Q: The target is a phage XkdN-like protein from Enterococcaceae, and the binder is an antibody Fv.

Target: MNIKSFMMEVVGDTKEVKLDRFEEPFVIEAISETENDRLKKVHTTKRRSKAGNTVKDLDTDKYGDALLARCVKTPDLQDAELQGYYKTEGSATDTLKAMLLAGEYANLTKEVLELNGFNESEDELKEEVKD

Starting design: VH: EVQLVESGGGLVQPGGSLRLSCVASGFTFDDYRMNWVRQAPGKGLEWLSYIRSDGSKIYYADSVKGRFTISRDNAKNSMYLQMNSLRAEDTAVYYCVRAAERYSFDFLSFDRFSWGQGTLVTVSS VL: DIVMTQSPLSLPVTPGEPASISCRSSQSLVRLSFDYLDWYLQKPGQSPQLLIYLASNHASGVPDRFSGSGSGTDFTLKISRVEAEDVGVYYCMQSVRLLTFGQGTRLEIK

Predicted complex (target, then binder):
């Protein structure tokens, strides 16, 4: 009975981000943990040390760019016409970077981090206080 | 290059006061959260206090709450720890520790925390 | 507060032999697929220096003989072949909430 209350379609929250140069707002969405985990793994280099240990190195810049592009719902960064205009065919990440000024990219990054809960809340740094 | 330089340590009697300073360079100080961490001789690391980048949120460890006050002056790229009612157990090396910036993916990088070299406080009769 | 418990607290090692240090947290350190657990080495007279961040990633310049593993509440730092320069105190630190540290593991050459 209670197990059915956990059977929900995975639909992330969305938010409009108005960037003044564009007539329509960008729409960003939260991603699932499954997709976030996939992006982390794709951008983590694994190698074996001389002693046989697995060594992992996260490419933070590539992970961040990929997450940002994945969280943009509108415009569709996979749209062939859009990619053609920016001459970035085959790359949503390159398309997004080509579309935006550095300050716009930074703003969109902040909004994606907040929507997905990557930024620690200052209130969450402390254990819950009971009164 | 990120640099954090603590100063103001020294010898003080029980019940006395000291003010520690941490001067920052090599990064935009007012974008970063800051911490004080101490280490008593031969002991482990103990977190003491936290301050938000704009100074609007502050936390203390129970061991120092009411006796120590953290503050910052972003115009001077500096953080401070005012220590009052000092006790022998406050004898330690005091480190300032920068926390990674919130508004980029730097919190996932290897330099998400940066440490100063520490300043020694000795509380002794 | 999140309590971090290290074992062993003292670790005498013969040079060239492996070493293993355990760190356990009282709560999960996972947020959004990342384990917010770092390993530090503090050499005598120095401030702590980062070895491993986010459970398994190497800091810049850290030798391959160091490796971190684990997730959630149980974490391990391994040194495949201990060298004389590895002497010092190893700390795990969590950063999901206000910082807390393990008690430290003193690694010594015996």
């Amino acid at each position: 009975m209670n197990i059915k209350s956990f059977m929900m379609e995975v639909v992330g929250d969305t938010k409009e981000v108005k960037l003044d140069r564009f007539e329509e707002p960008f729409v960003i969405e939260a991603i699932s943990e499954t997709e976030n985990d996939r992006l982390k793994k794709v951008h983590t280099t694994k190698r074996r040390s001389k002693a046989g240990n697995t060594v992992k190195d996260l490419d933070t810049d590539k992970y961040g760019d990929a997450l940002l592009a994945r969280c943009v719902k509108t415009p569709d960064l996979q749209d062939a016409e859009l990619q053609g205009y920016y001459k970035t065919e085959g790359s949503a990440t390159d398309t997004l970077k080509a579309m935006l000024l550095a300050g716009e990219y930074a703003n969109l990054t902040k909004e994606v981090l907040e929507l997905n809960g990557f930024n620690e809340s200052e209130d969450e740094l402390k254990e819950e206080v009971k009164d | 290059e990120v640099q954090l330089v603590e100063s103001g340590g020294g010898l003080v009697q029980p019940g006395g006061s000291l003010r520690l300073s941490c001067v920052a360079s090599g990064f935009t100080f007012d974008d970063y959260r800051m911490n004080w961490v101490r280490q008593a001789p031969g002991k482990g690391l103990e977190w003491l206090s936290y301050i938000r980048s704009d100074g609007s949120k502050i936390y203390y460890a129970d061991s120092v709450k009411g006796r120590f006050t953290i503050s910052r002056d972003n115009a001077k790229n500096s953080m401070y720890l005012q220590m009052n009612s000092l006790r022998a157990e406050d004898t330690a090396v005091y480190y300032c520790v920068r926390a990674a910036e919130r508004y980029s993916f730097d919190f996932l990088s290897f330099d998400r925390f940066s440490w100063g070299q520490g300043t020694l406080v000795t509380v002794s009769s | 507060d999140i309590v971090m418990t290290q074992s062993p607290l003292s670790l005498p090692v013969t040079p060239g032999e492996p070493a293993s240090i355990s760190c356990r947290s009282s709560q999960s350190l996972v947020r959004l697929s990342f384990d917010y657990l770092d390993w530090y080495l503090q050499k005598p007279g120095q401030s702590p220096q980062l070895l491993i961040y986010l459970a398994s990633n190497h800091a810049s310049g850290v030798p391959d003989r160091f490796s971190g593993s684990g997730s959630g509440t149980d974490f391990t730092l391994k040194i495949s072949r201990v060298e004389a320069e590895d002497v010092g105190v190893y700390y795990c630190m969590q950063s999901v909430r206000l910082l807390t540290f393990g008690q430290g593991t003193r690694l010594e050459i015996k």

Where is the site?

A: It is a largely helical surface, where target Tyr63, Leu67, Leu113 and the loop residue Phe118 lie among charged neighbours. All structures and outcomes here are computed rather than measured. Numbering runs sequentially along each chain, and each mutant is built on the best design so far, called the template.

Q: Is heavy-chain S104Y with light-chain H58M predicted to improve on the starting template?

A: No, it is a step backward. Heavy-chain Ser104 grazes target Leu113, and light-chain His58 rests against target Val55. The mutant has no reliable pose, so contacts cannot show which change hurts.

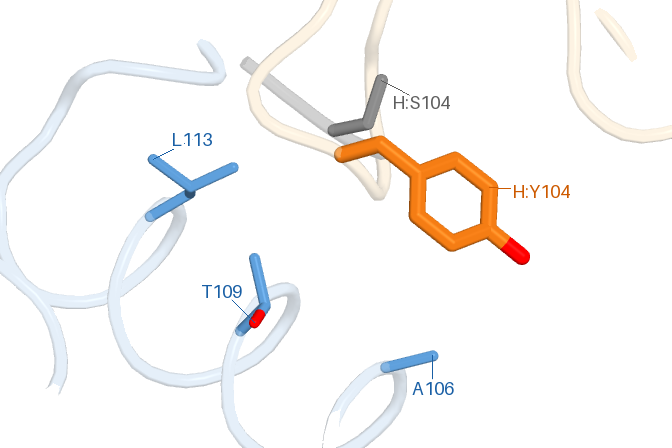
Heavy-chain S104Y, with the old side chain gray, the new one orange, and target Ala106, Thr109 and Leu113 blue. In every panel, a dashed line is a polar contact in that particular model; some don't hold up in repeat predictions, and the text doesn't count them.

Q: Should we expect improvement from heavy-chain K57S with light-chain F34Y and L98H?

A: No, expect a steep decline. In the template, heavy-chain Lys57 brushes target Glu122, light-chain Phe34 lies against target Lys40, Leu58, Tyr63 and Phe118, and light-chain Leu98 meets target Leu125 and Lys126. Added polarity may disturb that packing, but the mutant cannot be placed with confidence.

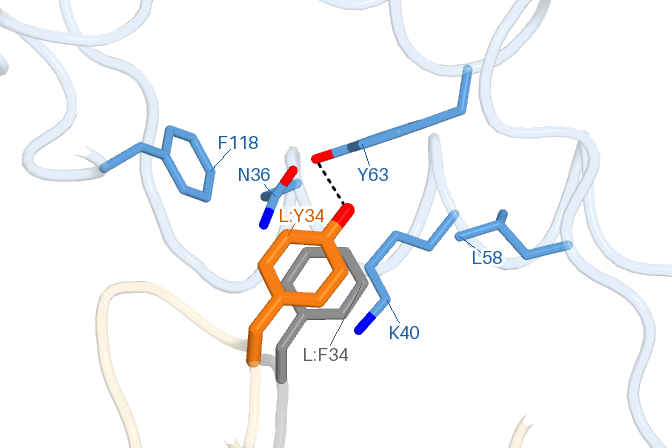
Light-chain F34Y with target Lys40, Leu58, Tyr63 and Phe118.

Q: Is the heavy-chain S109K mutant predicted to bind more tightly or more loosely?

A: More tightly, by prediction, and it becomes the template. This CDR-H3 serine hardly reaches target Thr60. The longer, positive lysine packs against it and forms a salt bridge with target Asp61, which probably explains the gain. Heavy-chain Arg102 also gains a hydrogen bond to the backbone of target Phe118.

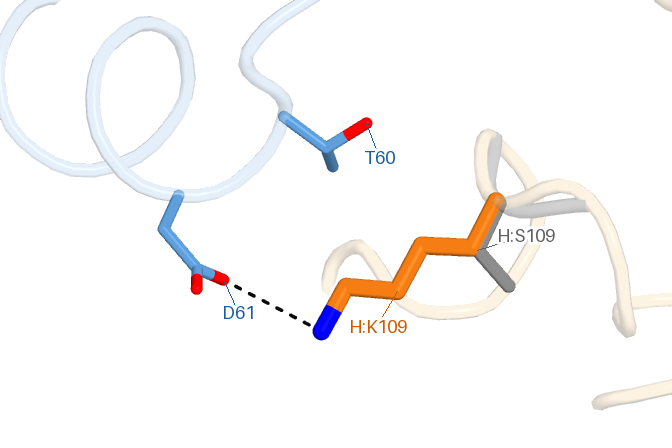
Heavy-chain S109K with target Thr60 and Asp61.

Q: Following light-chain S33E, how does binding compare with the template's?

A: It is predicted to be worse. This CDR-L1 serine hydrogen-bonds to target Glu33. Glutamate keeps a backbone bond to target Lys40, but loses the bonds to target Glu33 and brings negative charge near it and target Asp37, suggesting repulsion.

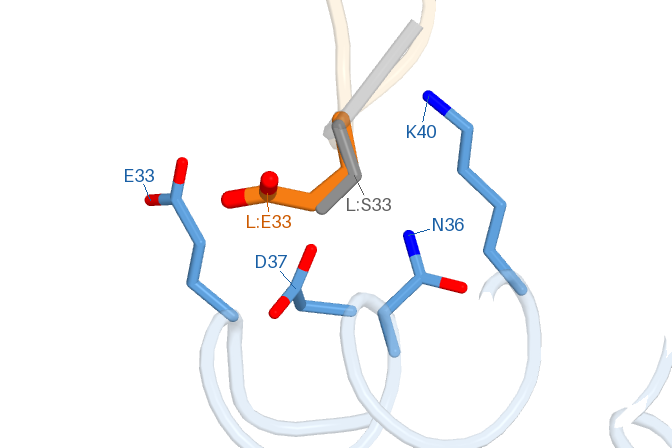
Light-chain S33E with target Glu33, Asp37 and Lys40.

Q: Are light-chain S33E and S95H together predicted to be an improvement?

A: No, they are a setback. The glutamate again sits near the acidic target Glu33 and Asp37. Light-chain position 95, in CDR-L3, makes no lasting target contact with either side chain, though light-chain Leu32 gains packing against target Asn116.

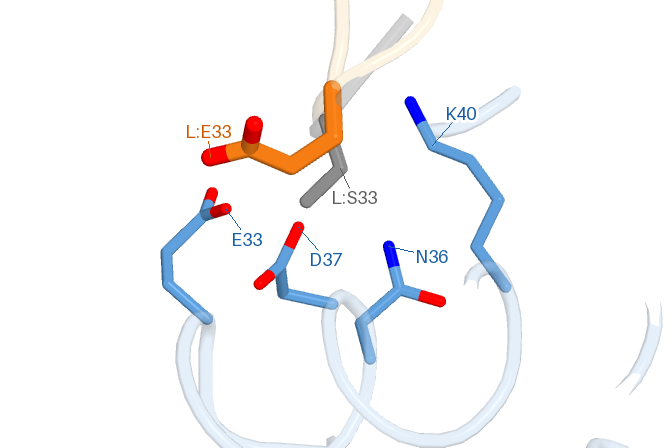
Light-chain S33E beside target Glu33, Asn36 and Asp37.

Q: If we introduce heavy-chain R102L and light-chain S33F, should the binder improve?

A: No, expect a decline. Heavy-chain Arg102 hydrogen-bonds to target Ser121 and the target Phe118 backbone. Leucine trades these for a backbone bond to target Asn119 and packing against target Glu122 and Leu125. The phenylalanine lies along the target helix but loses serine's bonds to target Glu33. Packing may be a poor substitute for these polar contacts.

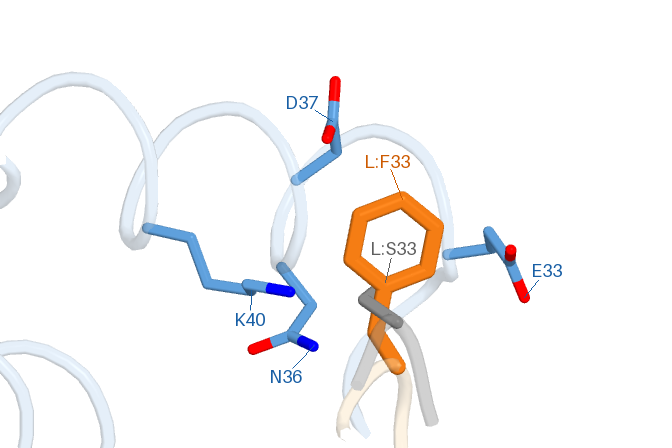
Light-chain S33F with target Glu33, Asn36, Asp37 and Lys40.

Q: Do heavy-chain A99S and Y103T tighten or loosen binding?

A: They are predicted to tighten it, and both join the template. In CDR-H3, position 99 has no stable target contact before or after, and threonine at 103 leans on target Lys110 as tyrosine does. The contacts do not explain the gain.

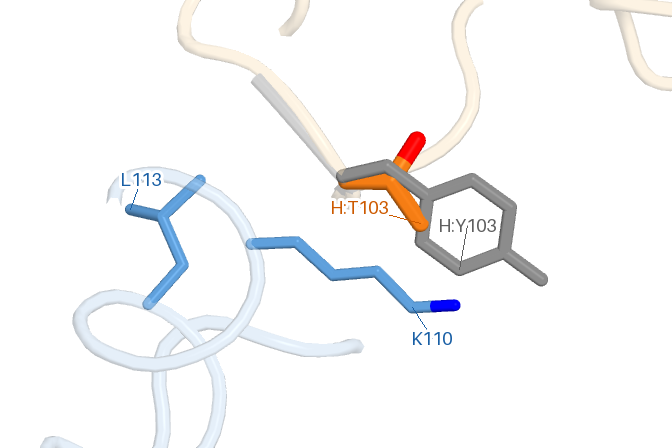
Heavy-chain Y103T with target Lys110 and Leu113.

Q: How does the binder compare after heavy-chain R102S, F105P and K109T?

A: Predicted binding is far worse. The changes remove heavy-chain Arg102's bond to target Phe118, heavy-chain Lys109's salt bridge, and the ring of heavy-chain Phe105, which nestles among target Tyr63, Gly64, Leu67, Leu68, Thr109 and Leu113. Proline may also distort CDR-H3, but no dependable pose emerges.

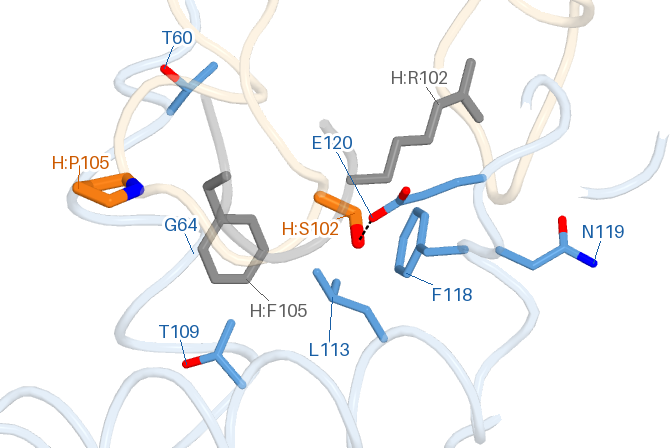
Heavy-chain R102S and F105P with target Gly64, Leu113, Phe118 and Asn119.

Q: Are heavy-chain R52K, R102G and T103D predicted to improve on the template?

A: No, they fall behind it. Lysine in CDR-H2 loses a faint contact with target Glu120. Glycine makes a backbone bond to target Asn119 but gives up arginine's packing and its bond to target Phe118, a plausible cost. Aspartate still touches target Lys110, with no salt bridge despite their opposite charges.

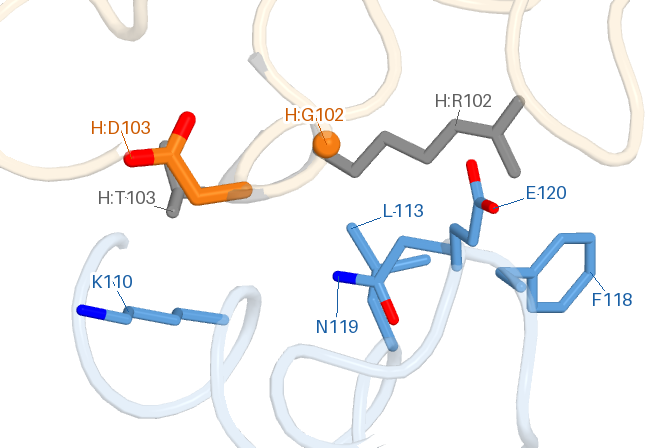
Heavy-chain R102G and T103D with target Lys110, Phe118 and Asn119.

Q: Should we expect a gain from light-chain S33E, Y36I and S95H?

A: Yes, improvement is expected, and all three enter the template. Light-chain Ile36, in CDR-L1, packs against target Phe118, which tyrosine only skims. The glutamate still faces like charges, and the histidine makes no lasting contact. The pose moves: heavy-chain Thr103 reaches target Ala106 and light-chain Arg31 bonds to the target Gly117 backbone, while heavy-chain Leu108 loses its backbone bond to target Thr60. Since the other two changes lose as a pair, isoleucine may make the difference, but that comparison involves an earlier template and does not isolate it.

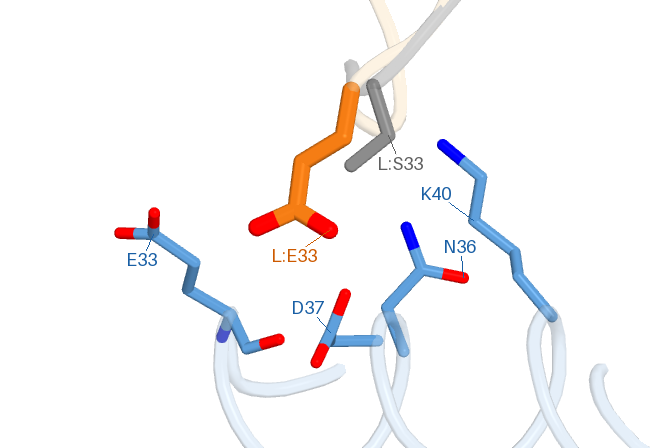
Light-chain S33E near target Glu33, Asp37 and Lys40.

Q: With heavy-chain S56D and F107P plus light-chain L32V, is binding tighter or looser?

A: It is predicted to be much looser. Heavy-chain Ser56 has no regular partner, but heavy-chain Phe107 covers target Leu113 and Phe118, and light-chain Leu32 meets target Leu67, Asn116 and Phe118. Smaller side chains may leave this hydrophobic patch poorly covered, though the mutant's placement is uncertain.

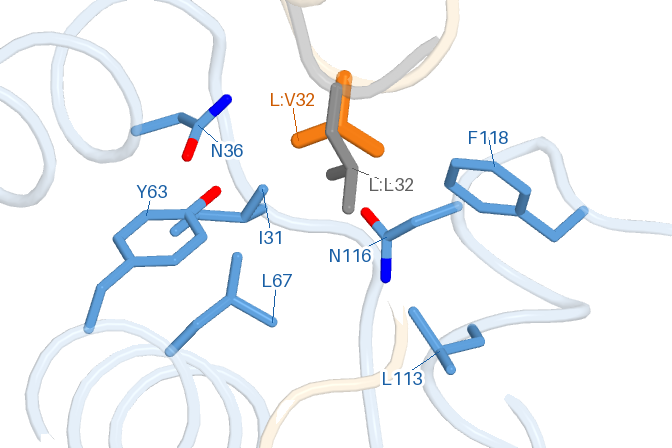
Light-chain L32V, laid onto the template's pose, with target Leu67, Asn116 and Phe118.

Q: Following heavy-chain R52S and F105L with light-chain E33S, how does the binder fare?

A: It is computed to bind far worse. The salt bridge from heavy-chain Arg52 to target Glu120 disappears. Heavy-chain Leu105 retains target Gly64, Thr109 and Leu113 but misses target Tyr63 and Leu67. The pose shifts, and the restored serine's hydrogen bond to target Glu33 apparently cannot compensate.

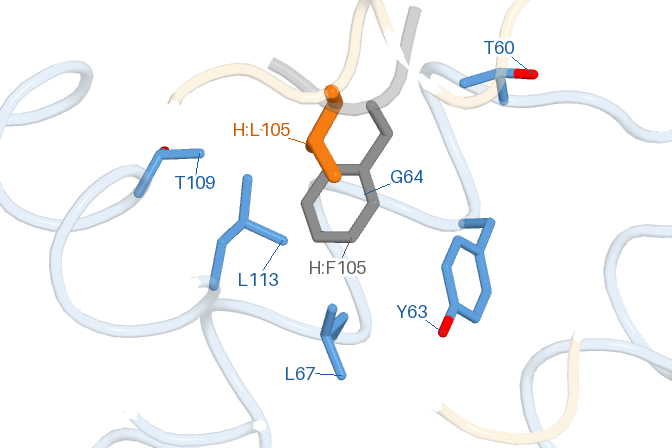
Heavy-chain F105L with target Tyr63, Leu67 and Leu113.

Q: Is light-chain L32Y alone predicted to be an improvement?

A: No, it is a large step backward. Tyrosine keeps the backbone bond to target Asn36 and adds a hydrogen bond to the target Phe118 backbone, but loses target Leu67. The binder shifts, and heavy-chain Arg102 comes off target Phe118. The larger, more polar ring probably fits poorly in leucine's space.

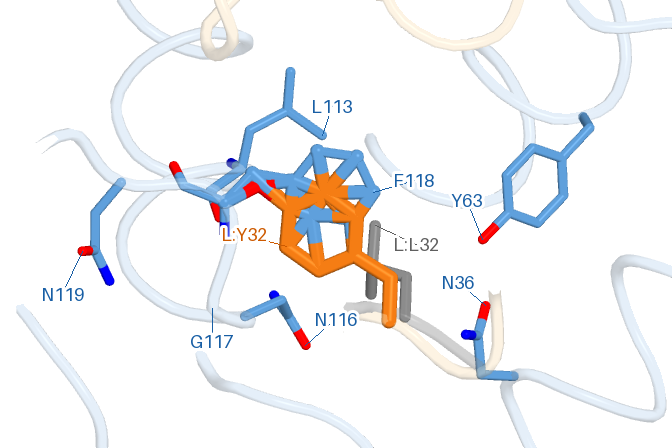
Light-chain L32Y with target Asn36, Asn116, Gly117 and Phe118.

Q: Should heavy-chain Y59E and F105L with light-chain R97I help?

A: No, expect a large decline. Heavy-chain Tyr59, in CDR-H2, lies against target Asp123, Glu124 and Glu127, an acidic stretch likely to repel glutamate. Those contacts go as the pose moves, along with the salt bridge from light-chain Arg97 to target Glu122. Leucine again misses target Tyr63 and Leu67.

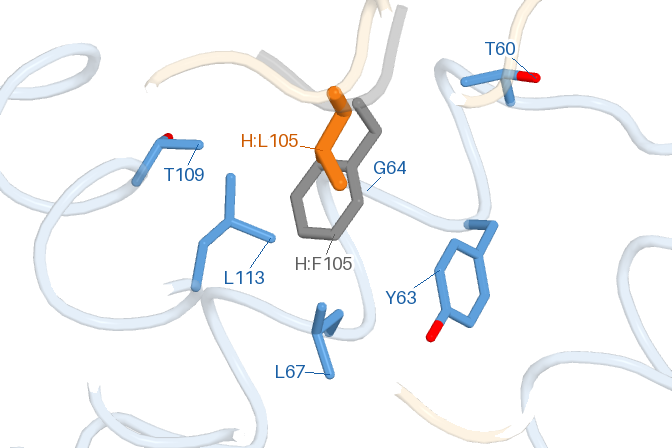
Heavy-chain F105L among target Tyr63, Gly64, Leu67 and Thr109.

Q: Does heavy-chain F105L with light-chain F34K bind more tightly or more loosely?

A: Far more loosely, by prediction. Both rings touch target Tyr63 in the template, and light-chain Phe34 also meets target Leu58 and Lys40. Lost packing and repulsion between lysines are plausible causes, but there is no trustworthy pose to check.

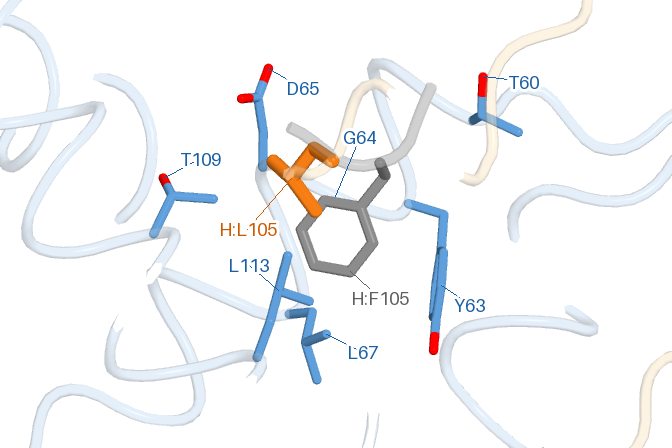
Heavy-chain F105L with target Tyr63, Asp65, Leu67 and Leu113.

Q: After heavy-chain I58R, F105L and F107W, how does binding compare?

A: It is predicted to be much worse. Arginine swaps a glancing contact with target Glu127 for one with target Glu128. Leucine loses target Tyr63 and Leu67, while tryptophan, despite its size, keeps target Phe118 but loses target Leu113. Poorer hydrophobic packing is a likely cause.

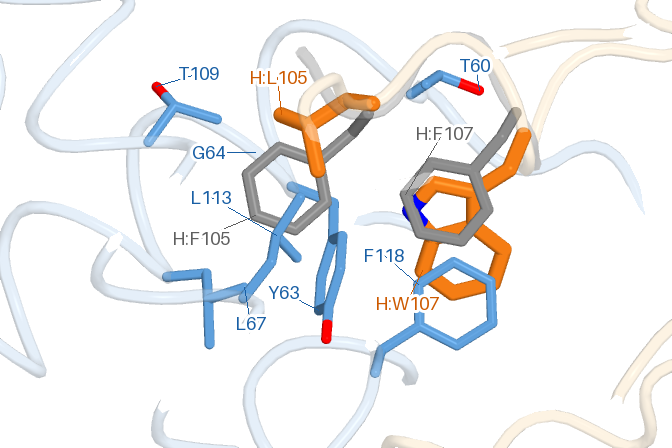
Heavy-chain F105L and F107W with target Tyr63, Leu67, Leu113 and Phe118.

Q: Which design is best overall?

A: The one carrying heavy-chain A99S, Y103T and S109K with light-chain S33E, Y36I and S95H. It is predicted to be far better than the start, with a confidently modelled interface.

Final design: VH: EVQLVESGGGLVQPGGSLRLSCVASGFTFDDYRMNWVRQAPGKGLEWLSYIRSDGSKIYYADSVKGRFTISRDNAKNSMYLQMNSLRAEDTAVYYCVRSAERTSFDFLKFDRFSWGQGTLVTVSS VL: DIVMTQSPLSLPVTPGEPASISCRSSQSLVRLEFDILDWYLQKPGQSPQLLIYLASNHASGVPDRFSGSGSGTDFTLKISRVEAEDVGVYYCMQHVRLLTFGQGTRLEIK

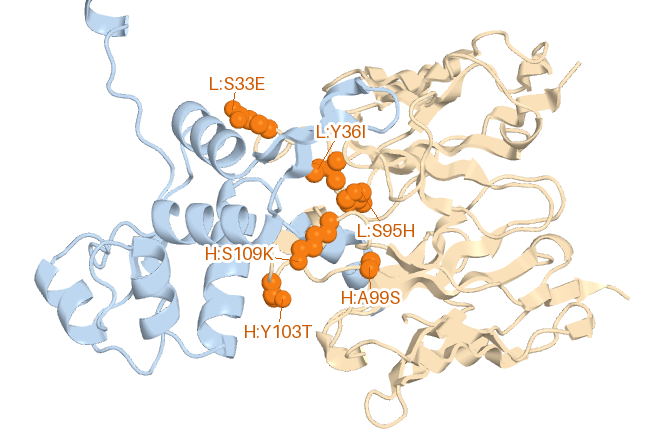
The final complex, with the target pale blue, the binder pale orange, and side chains that differ from the start as orange spheres.

Q: What does this target want from a binder?

A: The predictions favor close-fitting hydrophobic side chains over target Tyr63, Leu67, Leu113 and Phe118: heavy-chain Phe105 and Phe107, with light-chain Leu32, Phe34 and Ile36. Around them, they favor positive partners for the target's acids: heavy-chain Lys109 for target Asp61, heavy-chain Arg33 and Arg52 for target Glu120, and light-chain Arg97 for target Glu122. The favored design also has heavy-chain Arg102 beside target Phe118 and a small, neutral heavy-chain Thr103 beside target Lys110.

They disfavor tyrosine at light-chain 32, and mutants that shrink heavy-chain Phe105, replace CDR-H3 phenylalanines with proline, or make light-chain position 34 more polar. Glutamate at light-chain 33 loses on its own, so its presence in the best design is no reason to put acids beside acids. Lysine at heavy-chain 109 and leucine at light-chain 32 have support from single changes, while the other favored residues are inferred from combined changes and modelled contacts.